# Substitutions in a minibinder against CheD

The target is the chemotaxis protein CheD from Rhodobacterales.

Target sequence: MSIKSVVQGEYSVSSLAEDQLTTVLGSCIAACIYDVKAEIGGMNHFLLPGGNGDSASNVKYGAFLMELLVNELLKAGASKKSMKARLYGGGKMNAALGDVGARNIAFAREYLGNESIPLEFEDVGGTLARRITMLPTIGKVDVRLIQSEAETVTEEITSHRKSPSEVMFF

Starting binder: DDDDDFDVDDLFKRAKKLYKKAKKFAKENPPGFSSEFQIEKIDLQMEFAKHYDQMTREERKKAYRLFRKIQEEFRKYQEQ

Folding the sequences together gives this model.
């Protein structure tokens, strides 16, 4: 059995029934894309940069990260026609910074629509962080809402294998 | 070629350098996580994405393989 953490800017794909993919999401988004017929699935984790940054550049970055995941799924044997998706994250973690999560959600929905990948489910927005755990071969995703800022910090450290006193998660 | 602020060869050199840094770091250090490498990786991903439409199909395939290798080396470091 393997539990693989998917951090910002990463993706992971697996065809092994014993594998679990997990991450902690604040305002970041995770797309969980899977082909149940082929028993292959994957997860990414990203944030579109800058609330008032160049909208075109943000779309290009998001599209690039999505293409990394989709291409890896295809390489592993998934079929584009059988792929389905779930979206998670995009919370509004700090009201003063605007709704960065909403931009991530809107982008992901549009990408999946443009690529004709059905969005089967989403658990997005709100004000709480999420821990998600995916079983990639069956497309099952469990969600746990994180109820406090202290618990959120603990989950990020555990999920990303960081020490609060270390800056070298390198 | 008159795009002075875009050089696909330079982008690939930077990504290969990051790959080598990740590989060396994983061999020389105990398991952990590196915020510095994460930031470098994200910055490079953004630069590749910015110029992706200017890349050939072969360059796009090369980029996918290289970022997969970078990620694999980083995960070896995290998951040992």
């Amino acid at each position: 059995m393997s539990i693989k953490s998917v951090v910002q800017g990463e993706y992971s794909v697996s065809s092994l029934a014993e594998d679990q993919l997990t991450t902690v999401l604040g305002s970041c988004i995770a797309a969980c894309i899977y082909d149940v017929k082929a028993e292959i699935g994957g997860m990414n984790h990203f944030l579109l940069p800058g609330g008032n940054g160049d909208s075109a550049s943000n779309v290009k970055y998001g599209a690039f990260l999505m293409e990394l995941l989709v291409n890896e799924l295809l390489k592993a044997g998934a079929s584009k026609k059988s792929m389905k998706a779930r979206l998670y994250g995009g919370g509004k973690m700090n009201a003063a910074l605007g709704d960065v999560g909403a931009r991530n959600i809107a982008f992901a929905r549009e990408y999946l629509g443009n690529e004709s990948i059905p969005l089967e489910f989403e658990d997005v927005g709100g004000t709480l962080a999420r821990r998600i755990t995916m079983l990639p071969t069956i497309g099952k995703v469990d969600v746990r809402l994180i109820q406090s800022e202290a618990e959120t910090v603990t989950e990020e450290i555990t999920s990303h294998r960081k020490s609060p006193s270390e800056v070298m998660f390198f | 070629d008159d795009d002075d602020d875009f050089d696909v060869d330079d982008l690939f050199k930077r990504a290969k350098k990051l790959y080598k840094k990740a590989k060396k770091f994983a061999k020389e250090n105990p398991p952990g996580f590196s915020s510095e490498f994460q930031i470098e990786k994200i910055d490079l991903q953004m630069e590749f994405a910015k110029h992706y439409d200017q890349m050939t199909r072969e360059e796009r395939k090369k980029a996918y393989r290289l970022f997969r290798k970078i990620q694999e080396e980083f995960r070896k470091y995290q998951e040992q």

All structures and outcomes here are computed predictions, not measurements.

## Phe48Leu and Tyr77Met

Q: Binder Phe48, in helix 2, rests against target Phe64; Tyr77, in helix 3, has no stable contact. With Phe48Leu and Tyr77Met, would the binder be predicted to hold on more firmly?

A: No, far less firmly, and no reliable pose emerges. Losing aromatic packing may hurt, but either substitution could be responsible.

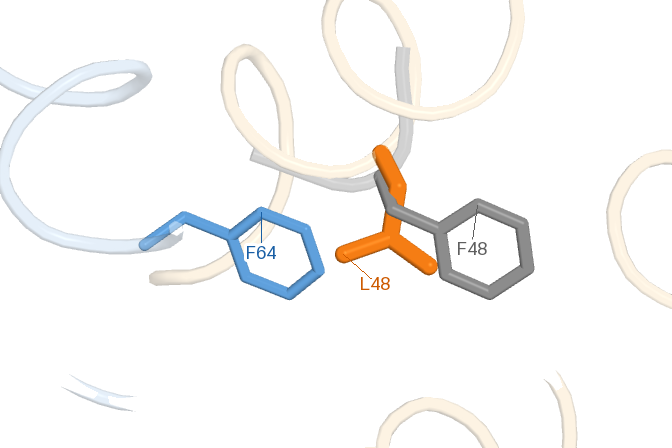
Phe48Leu beside target Phe64, with the old side chain gray, the new one orange and target residues blue. Dashes in these pictures mark polar contacts in a single prediction; the text goes by what most predictions agree on, which may be fewer bonds.

## Phe33Tyr

Q: Phe33, in a binder loop, leans on target Lys162. Does Phe33Tyr compromise predicted binding?

A: No, it is intact. Tyr33 finds no steady partner, suggesting that the original contact matters little. The starting design remains the incumbent, the best so far.

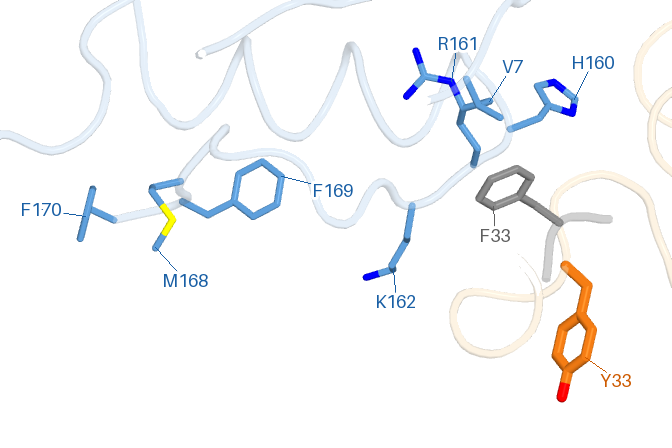
Phe33Tyr with target residues including His160, Arg161 and Lys162.

## Ala49Gly and Gln71Asn

Q: Binder Ala49 (helix 2) nestles against target Tyr61 and Phe64. Gln71 (helix 3) touches target Glu10 and Tyr11, hydrogen-bonding to the latter's backbone. Would one expect the Ala49Gly, Gln71Asn variant to bind less well than the incumbent?

A: Yes, much weaker binding is predicted, with no dependable pose. Shortening both side chains may remove too much support from this design.

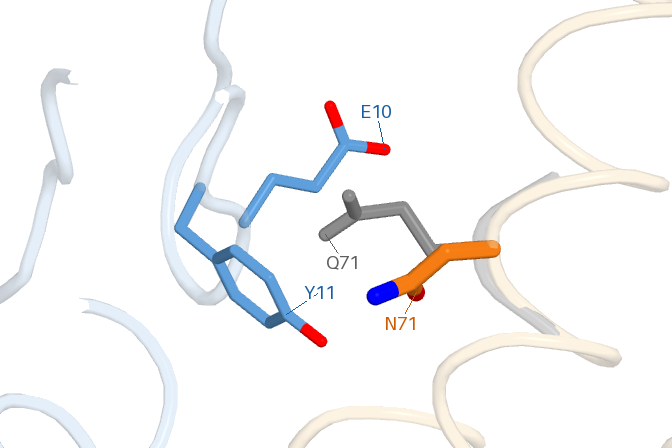
Gln71Asn, overlaid on the earlier pose, with target Glu10 and Tyr11.

## Gln38Tyr

Q: Binder Gln38 (helix 2) packs against target Gln8 and hydrogen-bonds to its backbone. Is Gln38Tyr a predicted gain-of-affinity substitution?

A: No, it reduces predicted affinity. The hydrogen bond survives, but neither Tyr38 nor binder Ile42 packs against Gln8. The ring may fit this target loop poorly.

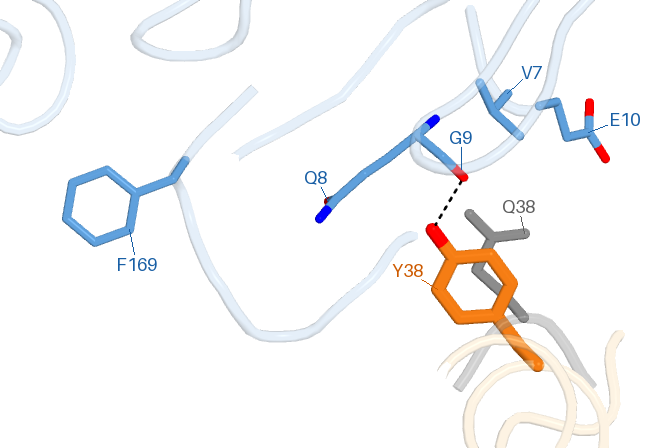
Gln38Tyr with target Val7, Gln8, Gly9 and Glu10.

## Glu36Arg and Gln78Asn

Q: Binder Glu36 (helix 2) has no lasting contact; Gln78 (helix 3) grazes target Val7, Glu10, His160 and Arg161. True or false: Glu36Arg with Gln78Asn changes predicted binding very little.

A: True. Arg36 stays unengaged, and Asn78 only brushes target Arg161. Binder Tyr52 gains packing on target Glu67, while binder Arg75 loses its salt bridge to target Glu10, changes that may offset each other.

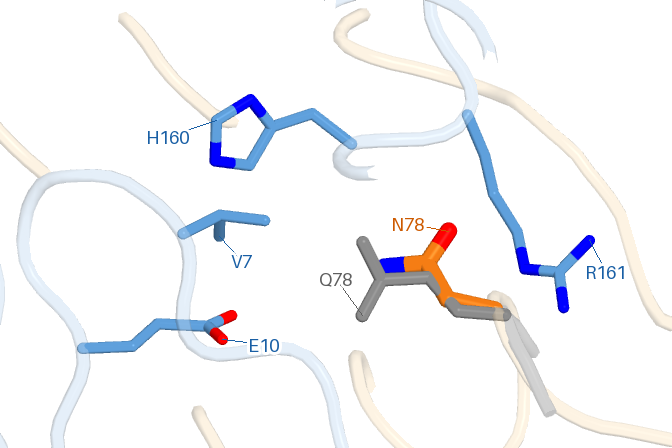
Gln78Asn with target Val7, Glu10, His160 and Arg161.

## Glu36Ile and Glu79Asp

Q: Binder Glu36 lacks a steady partner, and Glu79 (helix 3) skims target Arg161. Would Glu36Ile with Glu79Asp give a firmer modelled hold?

A: No, a looser one, without a trustworthy pose. Such marginal contacts do not explain the loss.

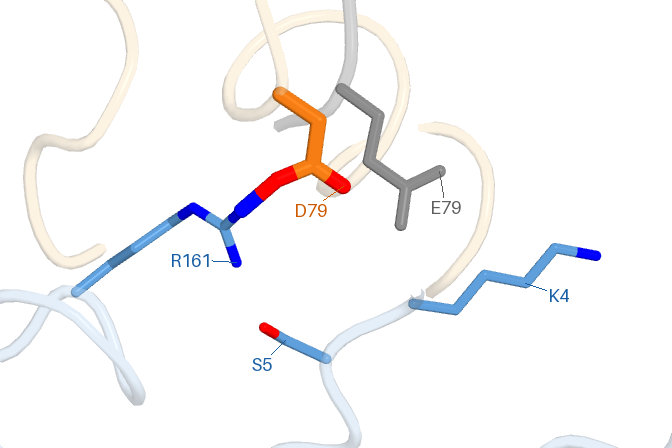
Glu79Asp with target Lys4, Ser5 and Arg161.

## Phe33Gln and Tyr64Trp

Q: Binder Phe33 touches target Lys162, and Tyr64 (helix 3) lies on target Leu68 and Asn71. Do Phe33Gln and Tyr64Trp compromise predicted binding?

A: No, it stays about the same, though the pose shifts. Gln33 has no stable contact. Trp64 keeps tyrosine's partners, reaches target Lys75 and hydrogen-bonds to target Glu72. This target helix seems to accommodate a larger ring, but the pair brings no net gain.

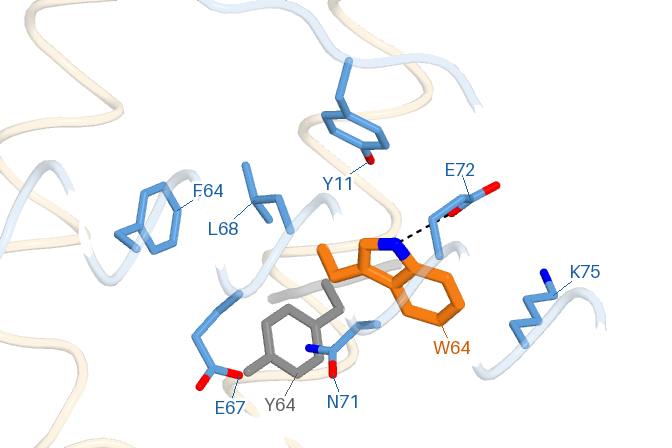
Tyr64Trp with target Leu68, Asn71, Glu72 and Lys75.

## Asp9Lys and Gln78Arg

Q: Binder Asp9 (helix 1) makes no steady contact, and Gln78 only grazes the target around Val7 and Glu10. Is weaker binding predicted with Asp9Lys and Gln78Arg?

A: No, better binding is predicted, and this variant becomes the incumbent. Arg78 forms a salt bridge with target Glu10, packs against Val7 and hydrogen-bonds to Ser5's side chain and backbone. Binder Gln38 loses its hydrogen bond. Arginine's reach and charge probably explain the gain, although Lys9, still without a partner, could contribute.

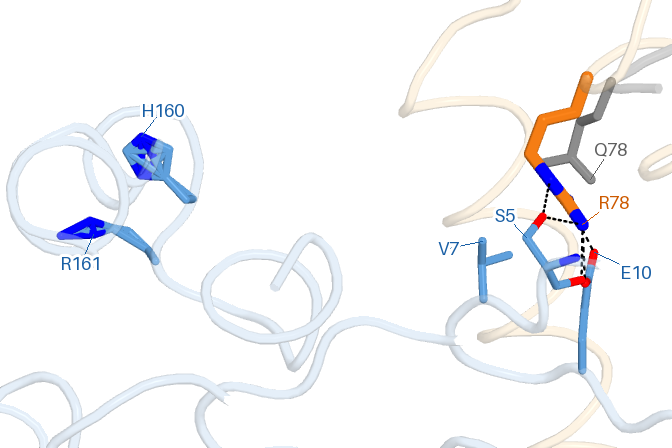
Gln78Arg with target Ser5, Val7 and Glu10.

## Ala49Glu and Phe74Leu

Q: Binder Ala49 sits against target Tyr61 and Phe64, while Phe74 (helix 3) brushes target Glu10. Do Ala49Glu and Phe74Leu raise predicted affinity?

A: No, they reduce it sharply, leaving no credible pose. Glutamate may be too large and charged beside these rings, though Leu74 could share the blame.

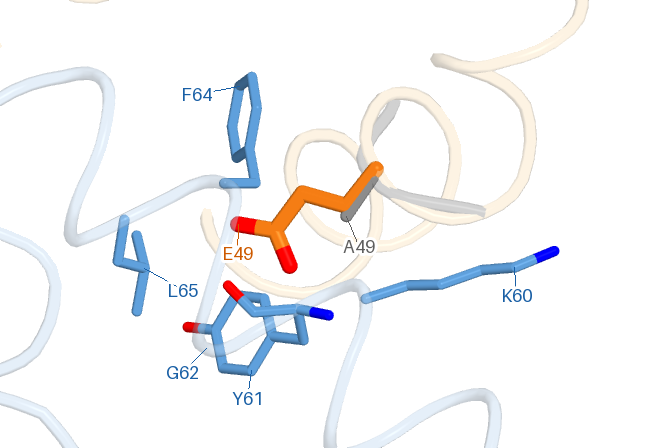
Ala49Glu, overlaid on the earlier pose, with target Lys60, Tyr61 and Phe64.

## Ala49Arg

Q: Binder Ala49 faces target Tyr61 and Phe64. True or false: Ala49Arg alone changes predicted binding very little.

A: False; it deteriorates greatly, and no reliable pose is found. With both charges faring badly here, lack of room is a plausible cause.

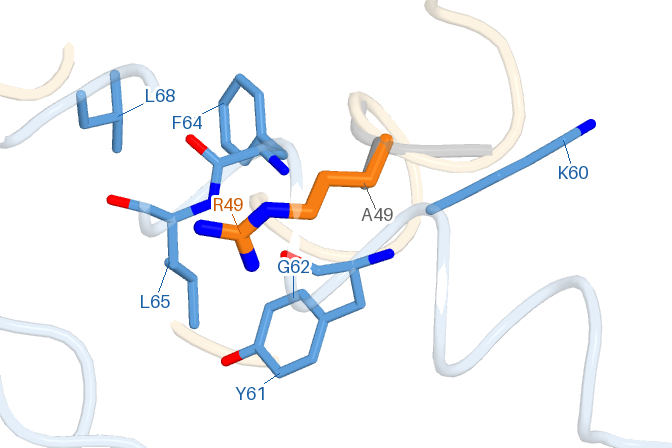
Ala49Arg, overlaid on the earlier pose, with target Tyr61, Phe64 and Leu65.

## Ser35Val and Ile39Phe

Q: Binder Ser35 and Ile39 (helix 2) have no consistent target contacts. With Ser35Val and Ile39Phe, would the modelled hold be firmer?

A: No, about as firm as before, so neither is kept. Val35 grazes target Thr158, and Phe39 meets Met168. Packing near the target's C-terminus apparently adds little.

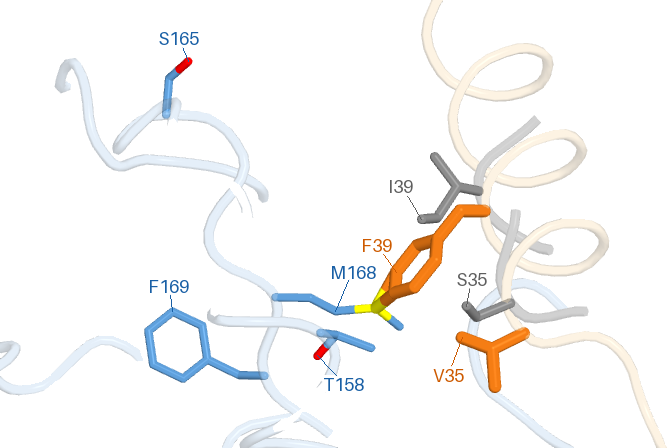
Ile39Phe and Ser35Val with target Thr158, Ser165, Met168 and Phe169.

## Lys41Met and Ala49Gly

Q: Binder Lys41 (helix 2) forms a salt bridge with target Glu10, and Ala49 contacts target Tyr61 and Phe64. Do Lys41Met and Ala49Gly compromise predicted binding?

A: They don't; they strengthen it, and both join the incumbent. Met41 packs against target Gly9, while Gly49 only skims target Lys60, Tyr61 and Phe64. Binder Asp53 gains a salt bridge to target Lys60, and Gln38 regains its hydrogen bond. Binder Gln45 trades a hydrogen bond to target Tyr61 for packing on Leu65.

Helix 2 may settle more snugly, with Arg78 already satisfying Glu10's charge. Neither substitution can be credited alone.

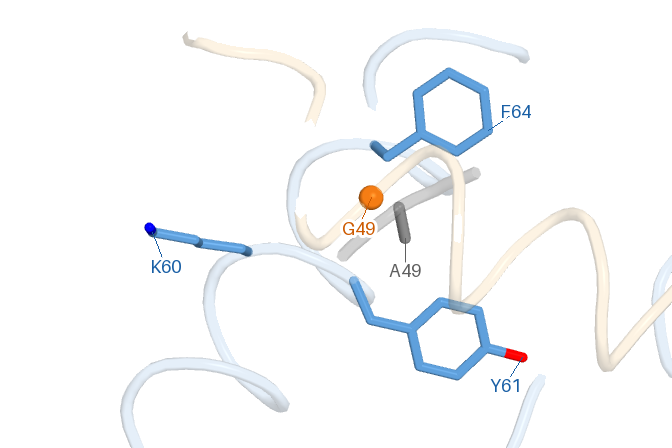
Ala49Gly with target Lys60, Tyr61 and Phe64.

## Gln71Asn

Q: Binder Gln71 packs against target Tyr11 and hydrogen-bonds to its backbone. Would one expect Gln71Asn to bind less well than the incumbent?

A: No, better binding is expected, and Asn71 is carried forward. It preserves both interactions. Binder Phe67 now reaches target Leu68, and binder Arg75 moves its backbone hydrogen bond from target Tyr11 to Ser5.

The shorter amide may seat helix 3 better against the target strand. Gly49 and Asn71 fared badly together in the starting design, so their value evidently depends on the other substitutions.

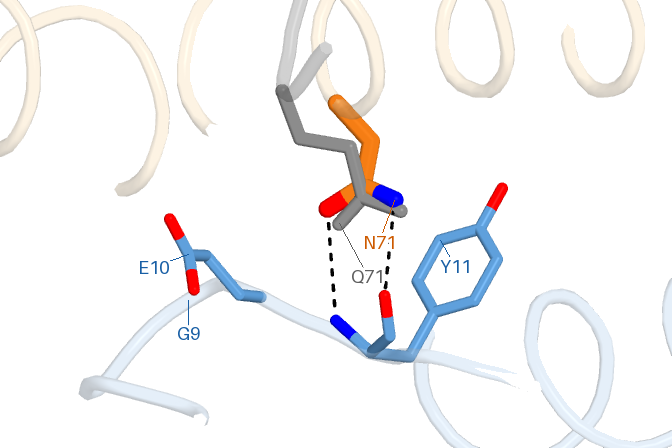
Gln71Asn with target Gly9, Glu10 and Tyr11.

## Tyr64Asp and Arg68Met

Q: Binder Tyr64 touches target Asn71 and hydrogen-bonds to target Glu72. Binder Arg68 (helix 3) forms a salt bridge with that glutamate but lies near the positive target Lys75. Are Tyr64Asp and Arg68Met a predicted gain in affinity?

A: No, they reduce it. Asp64 touches target Leu68 and hydrogen-bonds to target Asn71, while Met68 merely packs against target Glu72. Losing the polar bonds to that glutamate, plus binder Asp53's salt bridge, probably outweighs any relief from repulsion.

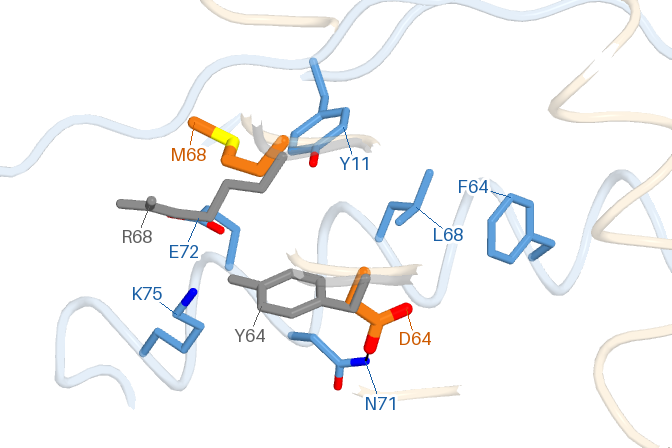
Tyr64Asp and Arg68Met with target Leu68, Asn71, Glu72 and Lys75.

## Ser35Leu and Phe74His

Q: Binder Ser35 has no steady partner; Phe74 now packs against target Val7 and Glu10. True or false: Ser35Leu with Phe74His changes predicted binding very little.

A: False; it deteriorates severely, with no dependable pose. Histidine may suit Val7 poorly, or leucine may crowd its surroundings.

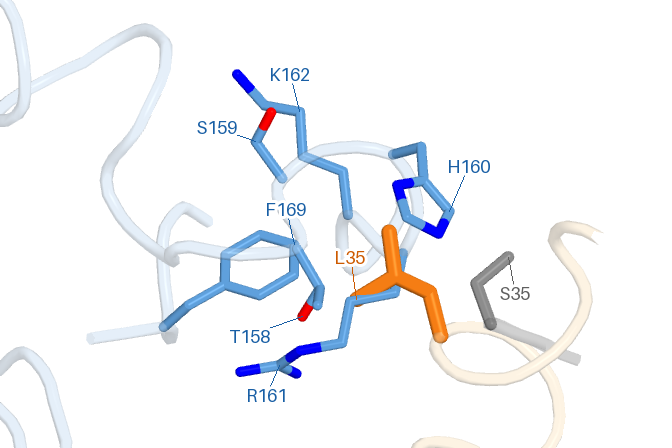
Ser35Leu, overlaid on the earlier pose, with target Thr158, His160 and Phe169.

## Glu47Asp and Phe74His

Q: Binder Glu47 (helix 2) makes no lasting contact, while Phe74 covers target Val7 and Glu10. Would Glu47Asp with Phe74His hold on more firmly in the model?

A: No, less firmly. Asp47 remains unengaged. His74 touches and hydrogen-bonds to target Glu10 but loses Val7, suggesting that hydrophobic packing is worth more here. Aspartate, a poorer helix former, could also contribute.

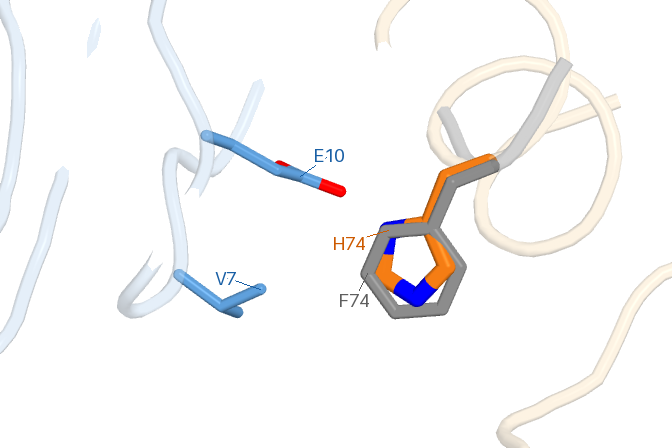
Phe74His with target Val7 and Glu10.

## The resulting design

The best design carries Asp9Lys, Lys41Met, Ala49Gly, Gln71Asn and Gln78Arg. It is predicted to bind far better than the start, with a confidently modelled interface.

Final binder: DDDDDFDVKDLFKRAKKLYKKAKKFAKENPPGFSSEFQIEMIDLQMEFGKHYDQMTREERKKAYRLFRKINEEFRKYREQ

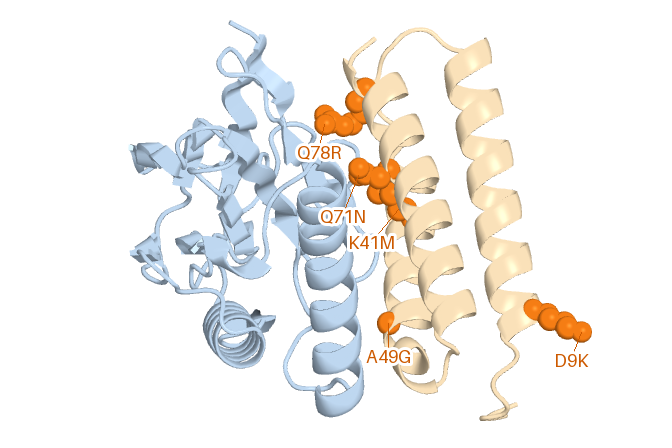
The final complex, with the target pale blue, the binder pale orange and side chains differing from the start as orange spheres.

## What CheD wants from a binder

Along the target stretch from Ser5 to Ser12, the predictions favor binder arginines at 75 and 78 to pair with Glu10, and backbone hydrogen bonds from Gln38, Gln45 and Asn71. Binder Met41, Ile42 and Phe74 supply hydrophobic packing.

On the target's helical face, they favor aromatic binder residues at 48, 52 and 67 around Phe64, Met46 against Tyr61, and a tiny residue at 49. Binder Asp53 complements target Lys60, while Tyr64 and Arg68 engage target Glu72.

The predictions disfavor large charged residues at binder position 49 and tyrosine at 38. Replacing Phe48, Phe74 or the Tyr64 and Arg68 pair also looks risky, though none of these residues was changed alone. Contacts near the target's C-terminus seem to offer little.